Designing an antibody Fv against an SMP-30/gluconolaconase/LRE-like protein

A loop arginine, touched by both antibody chains in the starting design, is the landmark of this site. The target is an SMP-30/gluconolaconase/LRE-like protein from Pseudomonadota.

Target: MNRLGRDEPLPPQMQGRWIGADDPLSELVVNGGTITCFGSVVNYDHKVIIEKDGALTVGLGVDDDSRIDDFQRENITGLVITPDGRFVVYNVRFGLEFVRPTP

Starting design: VH: EVQLVQSGAEVKKPGASVKVSCKASGYTKPYQIMHWVRQAPGQGLEWIGGILPLLDKAFYRRKFQGRVTMTADTSTSTVYMELSSLRSEDTAVYYCARSYSSKPIIDYWGQGTLVTVSS VL: DVQVTQSPSSLSASVGDRVTITCRSSESLKEYFGKIWFSWYLHKPGKAPQLLIYEASKRASGVPDRFSGSGSGTDFTLTISSLQPEDFATYYCQQIANEPFTFGQGTKVEIK

Predicted structure:
């Protein structure tokens, strides 16, 4: 699997502004390789893009092993479009569905 | 509304393994984490670990590492916890419980599965 | 591991009494995502645990308003403002900030 830097964009399907399906005050913004979740930039070093079993997954990581625990506790560490088309982000504690804002 | 239905009680001998199932009815979101918690007789609650079924990603409390395996079958909305090399101190009621969205909630619990380990 | 010390281990009280249960974590719980990762549960023998309070102070759906929670960092409190007969149970707190997600050892509340 190839590690991509922050300058590489996330998949087109993930780009733009999203709100939490169960909480419209929760916001996710994807702009190229920059991810802003709950108002904070996710400070990741590399990503891996995987297509498997009909899911499109982006895994986020840090290059320094000593930062792994703090990173996964403080940030989302994965974004996935599920086979049924739902956009979900997750970390070690939760998964949260995001949807496009409605007019 | 989610209901979590667990498999029935088990009696095992030391050294055996047990596999407990937890089926979510009315729930099809494979990205919600399913936690496992146990309570030995006369003791408090103890977190064992959890699984994110969508990615088949489990995380275990260190004391159970190497003896516990959590798996998921998203097609049946069922998760499993297998505990091997059973000891008498593993006698407990085992609960599955659902983690919900970005809120720090573990809110729906299964009915519990009694596992008895005796000679 | 973050240890959570719960006190008292048990208490006896009459219907109508105010009951306070405290938990202290061995380290300050960081508010990841701007949320307090701390919960309280009620557990009766033969039944599944029931969530009472999440995010230290928010009542779960269907939980009576006599239950309230407060705290942040290391010190957390559950208060039952007017104890009812159905409140006889063991109460547990849990931190969900740092894995393993540890529970307090429990407080058994006995009526009368």
């Amino acid at each position: 699997m190839n590690r991509l830097g922050r300058d590489e964009p996330l998949p087109p399907q993930m780009q733009g502004r999203w709100i939490g399906a169960d909480d419209p005050l929760s916001e996710l913004v994807v702009n190229g390789g920059t991810i802003t979740c709950f108002g904070s930039v996710v400070n990741y070093d590399h990503k891996v893009i995987i297509e498997k079993d009909g899911a499109l997954t982006v895994g986020l990581g840090v290059d320094d092993d000593s930062r792994i625990d703090d990173f996964q506790r403080e940030n989302i560490t994965g974004l996935v479009i599920t086979p049924d088309g739902r956009f979900v982000v997750y970390n070690v504690r939760f998964g949260l569905e995001f949807v496009r804002p409605t007019p | 509304e989610v209901q979590l239905v667990q498999s029935g009680a088990e009696v095992k001998k030391p050294g055996a393994s047990v596999k407990v199932s937890c089926k979510a009815s009315g729930y099809t979101k494979p990205y919600q984490i399913m936690h496992w918690v146990r309570q030995a007789p006369g003791q408090g609650l103890e977190w064992i670990g959890g699984i994110l079924p969508l990615l088949d990603k489990a995380f275990y409390r260190r004391k159970f590492q190497g003896r516990v395996t959590m798996t998921a079958d998203t097609s049946t909305s069922t998760v499993y916890m297998e505990l091997s090399s059973l000891r008498s101190e593993d006698t407990a009621v085992y609960y599955c419980a659902r983690s919900y969205s970005s809120k720090p909630i573990i809110d729906y619990w299964g009915q519990g599965t009694l596992v008895t380990v005796s000679s | 591991d973050v240890q959570v010390t719960q006190s008292p281990s048990s208490l006896s009280a009459s219907v109508g009494d105010r009951v306070t249960i405290t938990c202290r974590s061995s380290e300050s719980l960081k508010e990841y995502f701007g949320k307090i990762w701390f919960s309280w549960y009620l557990h009766k023998p033969g039944k599944a645990p029931q969530l009472l309070i999440y995010e230290a102070s928010k009542r779960a759906s269907g939980v009576p308003d006599r239950f309230s929670g407060s705290g942040s960092g290391t010190d957390f409190t559950l208060t039952i403002s007017s104890l009812q007969p159905e409140d006889f149970a063991t109460y547990y707190c849990q931190q969900i900030a740092n894995e393993p997600f540890t529970f307090g050892q429990g407080t058994k509340v006995e009526i009368k």

That arginine is Arg93. Nearby lie a hydrophobic patch (Val80, Val88, Tyr90, Phe94, Leu96) and a charged stretch (Asp69, Asp70, Arg73, Glu74). Binder residues are marked VH or VL, and unmarked residues are the target's. Numbering is sequential along each chain. Structures and outcomes alike are computed: a prediction, not an experiment, decides each comparison. Each variant is made from the baseline, the best design so far.

1. VH leucine 55 to isoleucine is paired with VH proline 104 to glycine. The leucine rests against Tyr90; the proline has no steady contact. The pair makes predicted binding stronger and enters the baseline. VH Ile55 adds Val80, and VH Gly104 grazes Arg93 and Phe94. Better hydrophobic packing or a freer CDR-H3 could be responsible.

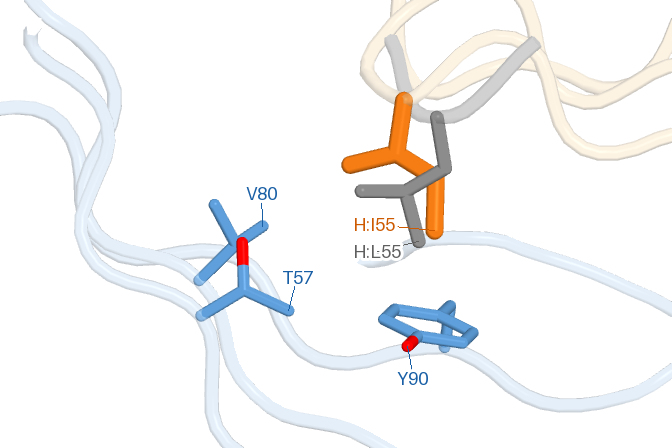
VH leucine 55 to isoleucine near Val80 and Tyr90, with the old side chain gray, the new orange and target residues blue. In every panel, a dashed line is a polar contact in that particular model; the description keeps to bonds found in a majority of the models.

2. VH tyrosine 31 to serine comes with VL alanine 97 to serine. The tyrosine lies against Val88 and hydrogen-bonds to Gly95 and Glu97; the alanine's backbone bonds to Arg93. With both substitutions, the target is expected to find the Fv a looser partner. VL Ser97 keeps its bond, but VH Ser31 retains only Val88, making the missing ring the likelier cause.

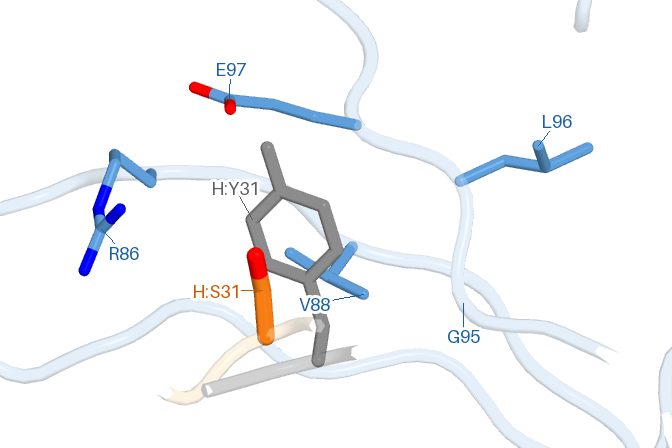
VH tyrosine 31 to serine, with Val88, Gly95 and Glu97.

3. VL phenylalanine 33 to tyrosine accompanies VL isoleucine 96 to tryptophan. The phenylalanine touches Phe38, Glu74, Asn75 and Phe94; the isoleucine's backbone bonds to Arg93. Predicted affinity is about the same, so the baseline stands. VL Tyr33 keeps only the phenylalanines, while VL Trp96 preserves the backbone bond. Gains and losses elsewhere may cancel.

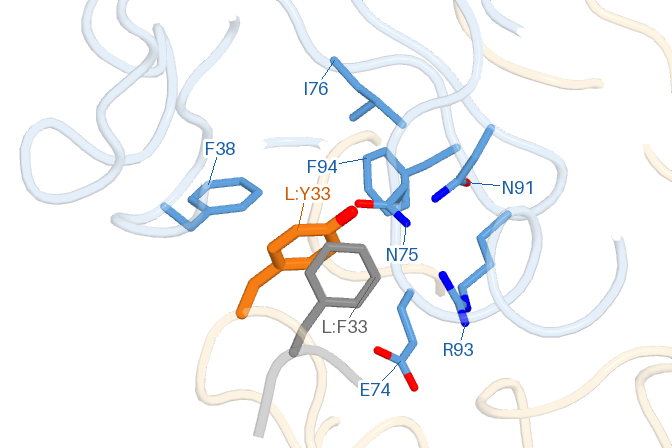
VL phenylalanine 33 to tyrosine, with Phe38, Glu74 and Phe94.

4. VH tyrosine 27 to histidine joins VH tyrosine 31 to serine. Only the latter tyrosine steadily touches the target, at Val88, Gly95 and Glu97. Together they make modelled binding weaker. VH His27 gains no contact, and VH Ser31 again loses Gly95 and Glu97, suggesting that serine is too small to span this strand.

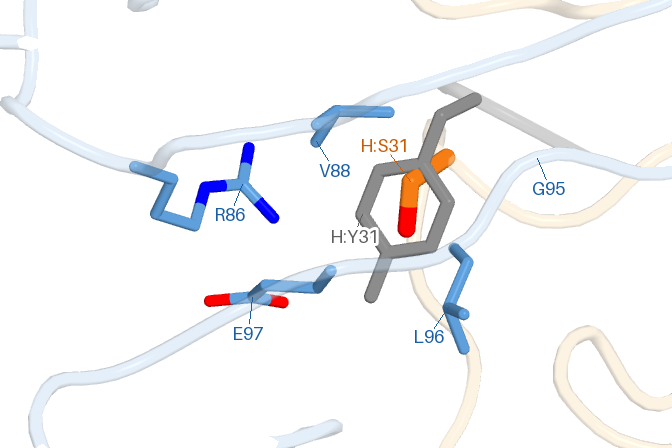
VH tyrosine 31 to serine beside Val88, Gly95 and Glu97.

5. VH serine 102 to phenylalanine is combined with VL phenylalanine 101 to arginine. The old VH residue meets Leu96, and the old VL residue brushes Val92 and Arg93. The target is predicted to find this a far looser partner. The complex cannot be modelled with confidence, so contacts offer no explanation.

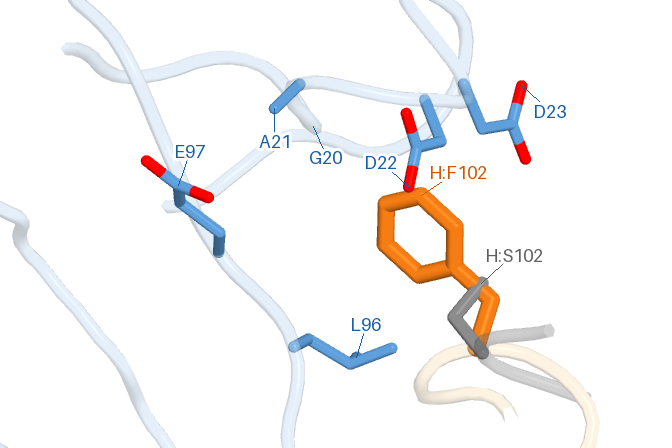
VH serine 102 to phenylalanine, with Asp22, Leu96 and Glu97.

6. VH glycine 104 to aspartate replaces a residue that skims Arg93 and Phe94. Computed affinity is about the same, and glycine stays. VH Asp104 settles against Phe94 without a salt bridge to Arg93, so the position seems to tolerate charge without profiting from it.

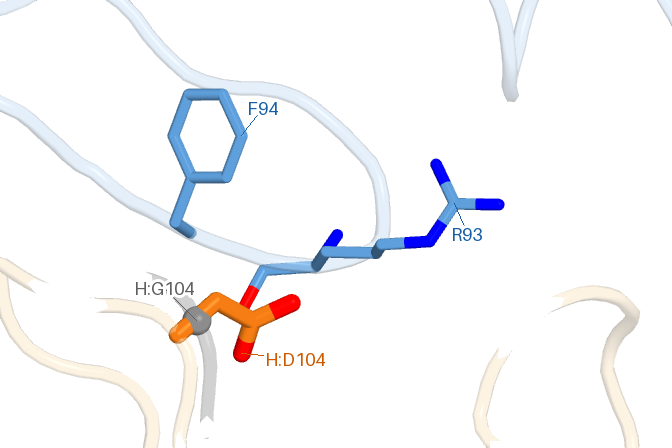
VH glycine 104 to aspartate beside Arg93 and Phe94.

7. VH isoleucine 33 to lysine comes with VL tyrosine 32 to glycine. The isoleucine touches Arg93 and Phe94, the tyrosine Arg73, Glu74 and Arg93. The pair leaves predicted binding little different and is not kept. VH Lys33 hydrogen-bonds to the Val92 backbone, while VL Gly32 only grazes Arg73. New polar contacts may offset the lost packing.

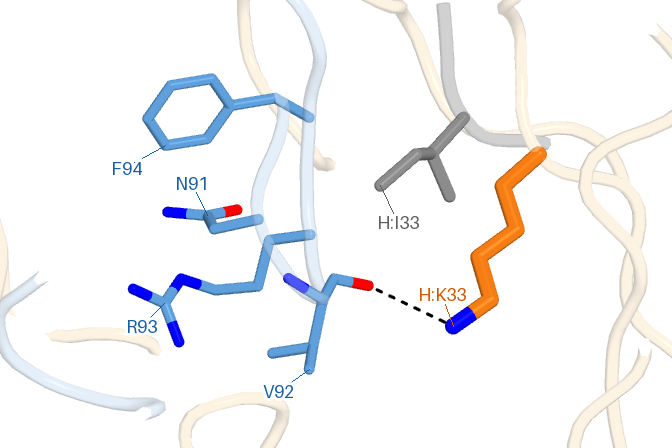
VH isoleucine 33 to lysine, with Val92, Arg93 and Phe94.

8. VH proline 30 to aspartate accompanies VL phenylalanine 33 to tyrosine. The proline just reaches Arg86; the phenylalanine sits among Phe38, Glu74, Asn75 and Phe94. The target is expected to find this a tighter partner, and both substitutions are kept. VH Asp30 forms a salt bridge with Arg86, and VL Tyr33 retains the ring's packing while hydrogen-bonding to Asn91. Either could help, although the same tyrosine lacks that bond in variant 3, so its value may depend on context.

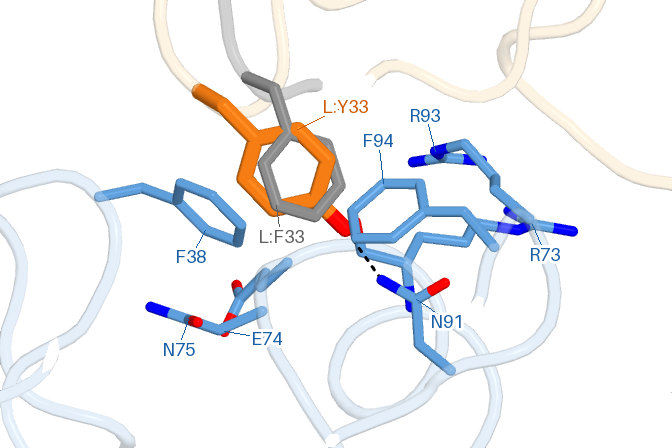
VL phenylalanine 33 to tyrosine, with Phe38, Asn91 and Phe94.

9. VH serine 101 to glycine alters a CDR-H3 residue with no lasting target contact. Predicted affinity is higher, and this becomes the baseline. VH Gly101 only brushes Phe94 and Leu96, which hardly explains the gain. Glycine may let the interface resettle, since VH Leu54 now reaches Arg86 and VL Tyr33 reaches Arg93.

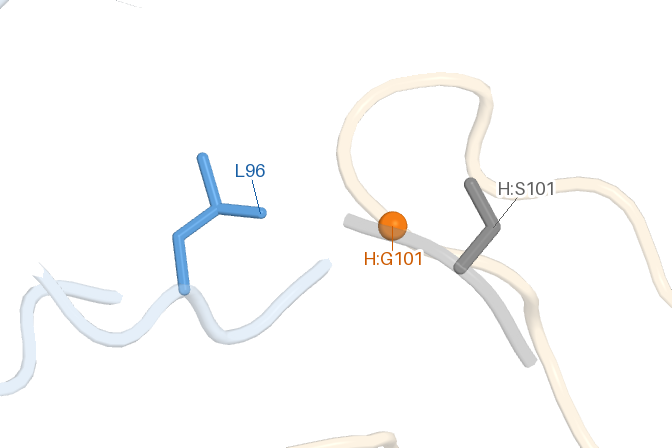
VH serine 101 to glycine beside Leu96.

10. VL tryptophan 37 to tyrosine changes a ring lying against Arg93. This makes predicted binding weaker. VL Tyr37 still meets Arg93, but VL Tyr32 loses Asp70 and VL Tyr33 loses a backbone bond to Glu74. The larger ring may brace CDR-L1 against the charged stretch.

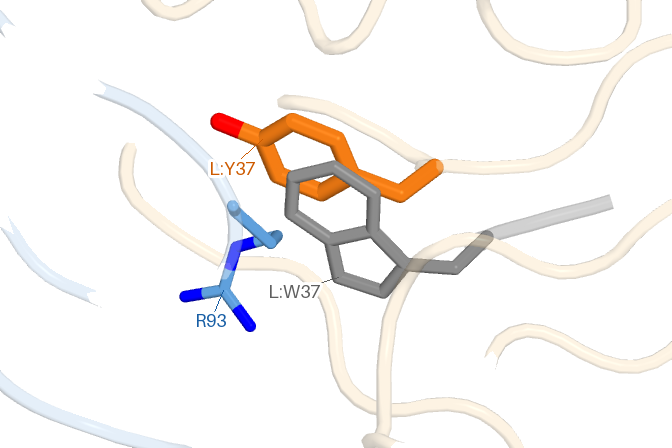
VL tryptophan 37 to tyrosine beside Arg93.

11. VH tyrosine 31 to serine is paired with VL glutamate 99 to proline. The tyrosine now hydrogen-bonds to Asp22 and covers Val88, Gly95, Leu96 and Glu97. The glutamate, though near acidic Asp69, pairs with Arg73, bonds to Gln72 and touches Val92. The target is predicted to find this a much looser partner. VH Ser31 merely skims the strand, and VL Pro99 keeps only Val92. Losses on both chains probably add up.

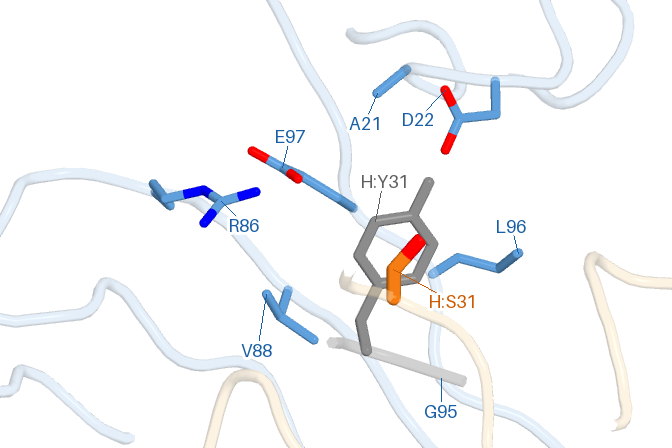
VH tyrosine 31 to serine, with Asp22, Val88 and Leu96.

12. VH aspartate 30 to threonine joins VL tyrosine 32 to arginine. The aspartate pairs with Arg86; the tyrosine bonds to Asp70 and touches Arg73, Glu74 and Arg93. Computed affinity is far below the baseline's. VH Thr30 holds no steady contact, and VL Arg32 keeps only Glu74. Since variant 7 tolerates losing this ring on an earlier baseline, the broken salt bridge or a positive charge near the target's arginines may matter more.

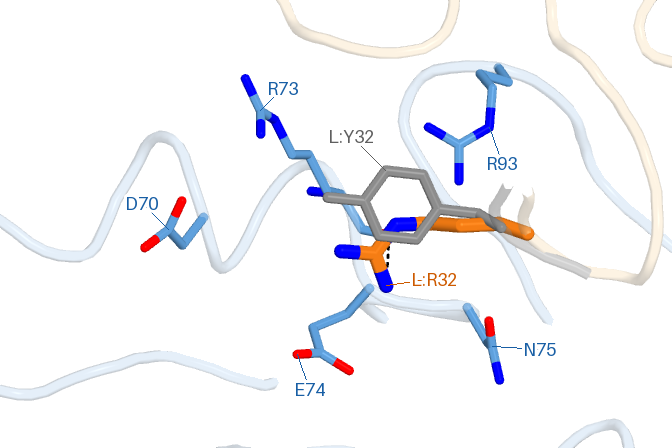
VL tyrosine 32 to arginine near Asp70, Arg73, Glu74 and Arg93, with the old binder laid onto the new pose.

13. VH tyrosine 31 to histidine comes with VL tryptophan 37 to tyrosine. The old VH ring bonds to Asp22 and covers Val88 and Gly95 through Glu97; the tryptophan meets Arg93. The pair makes modelled binding far weaker. VH His31 loses Asp22 and Gly95, while VL Tyr37 keeps Arg93. The drop exceeds that of variant 10, suggesting that the shorter histidine adds its own cost.

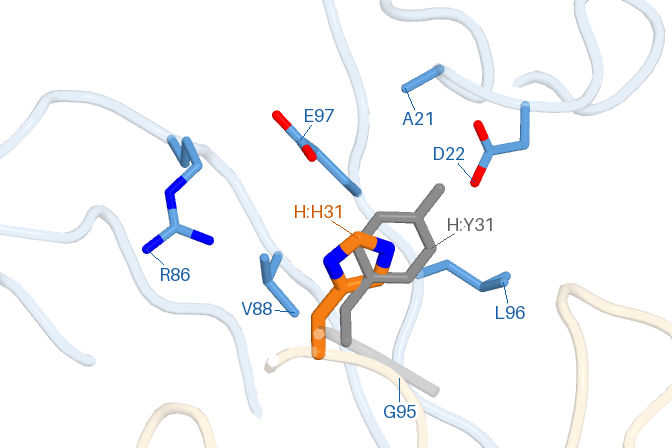
VH tyrosine 31 to histidine, with Asp22, Gly95 and Glu97.

14. VH tyrosine 31 to histidine accompanies VL tyrosine 32 to serine, replacing rings that bond to Asp22 and Asp70, respectively. The target is expected to find this a far looser partner. VH His31 keeps only Val88 and Glu97. VL Ser32 loses Asp70 but bonds to Arg93 and the Arg73 backbone, which apparently cannot make up for the two tyrosines.

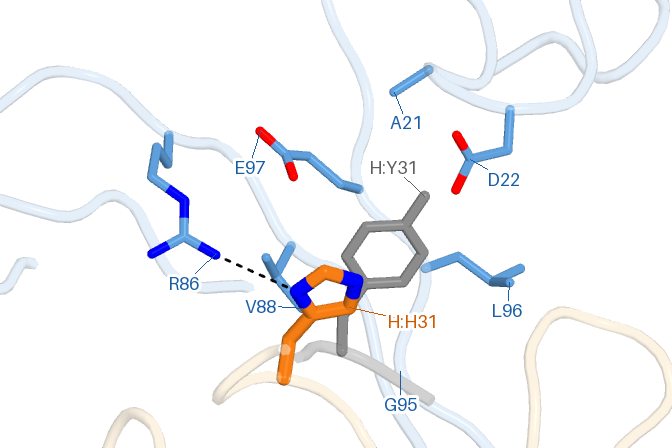
VH tyrosine 31 to histidine beside Asp22, Val88 and Leu96.

15. VL asparagine 98 to tyrosine changes a CDR-L3 residue that touches and hydrogen-bonds to Arg73. Predicted affinity is lower than the baseline's. VL Tyr98 keeps the packing but loses the bond, and CDR-L1 loses polar links to Asp70. The compact amide probably suits this arginine better.

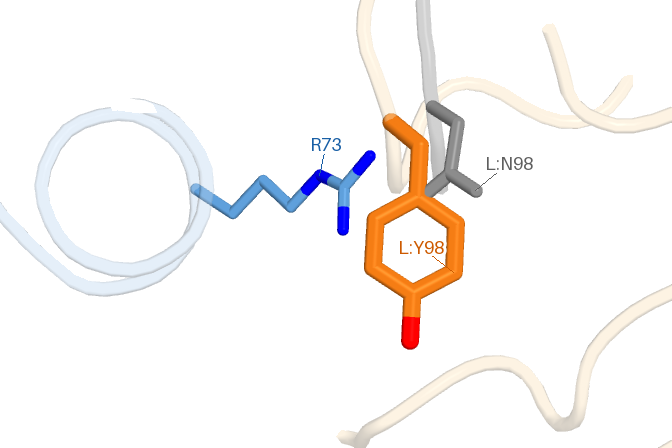
VL asparagine 98 to tyrosine beside Arg73.

The best design is variant 9, predicted to bind far better than the start. It carries VH Asp30, VH Ile55, VH Gly101, VH Gly104 and VL Tyr33.

Final design: VH: EVQLVQSGAEVKKPGASVKVSCKASGYTKDYQIMHWVRQAPGQGLEWIGGILPLIDKAFYRRKFQGRVTMTADTSTSTVYMELSSLRSEDTAVYYCARSYGSKGIIDYWGQGTLVTVSS VL: DVQVTQSPSSLSASVGDRVTITCRSSESLKEYYGKIWFSWYLHKPGKAPQLLIYEASKRASGVPDRFSGSGSGTDFTLTISSLQPEDFATYYCQQIANEPFTFGQGTKVEIK

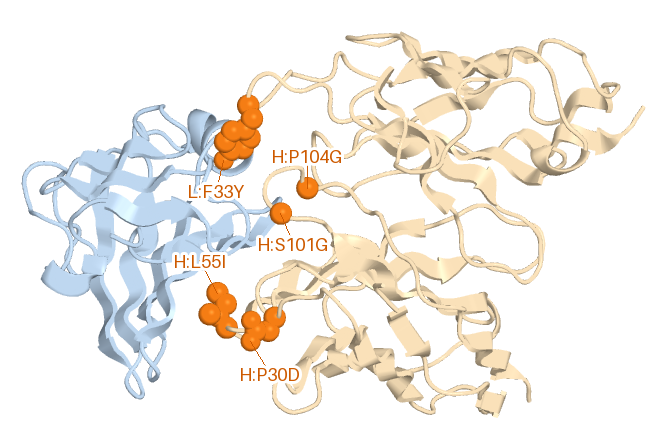
The final complex, with the target pale blue, the binder pale orange and side chains that differ from the start as orange spheres.

On the target's strands, the predictions favor an acid at VH 30 facing Arg86, aliphatic side chains at VH 52, 54 and 55 over the hydrophobic patch, and tyrosine at VH 31. Every variant replacing that tyrosine fares worse, though none changes it alone. In CDR-H3, glycine at VH 101 is the only gain shown in isolation, while VH 104 accepts glycine or aspartate.

Around Arg93 and the charged stretch, the predictions favor tryptophan at VL 37 and asparagine at VL 98. Less directly, they support tyrosines at VL 32 and 33 and glutamate at VL 99, with the backbone of VL 96 and 97 holding Arg93. They argue against shrinking the rings at VH 31 or VL 37, giving up the amide beside Arg73, and combining phenylalanine at VH 102 with arginine at VL 101.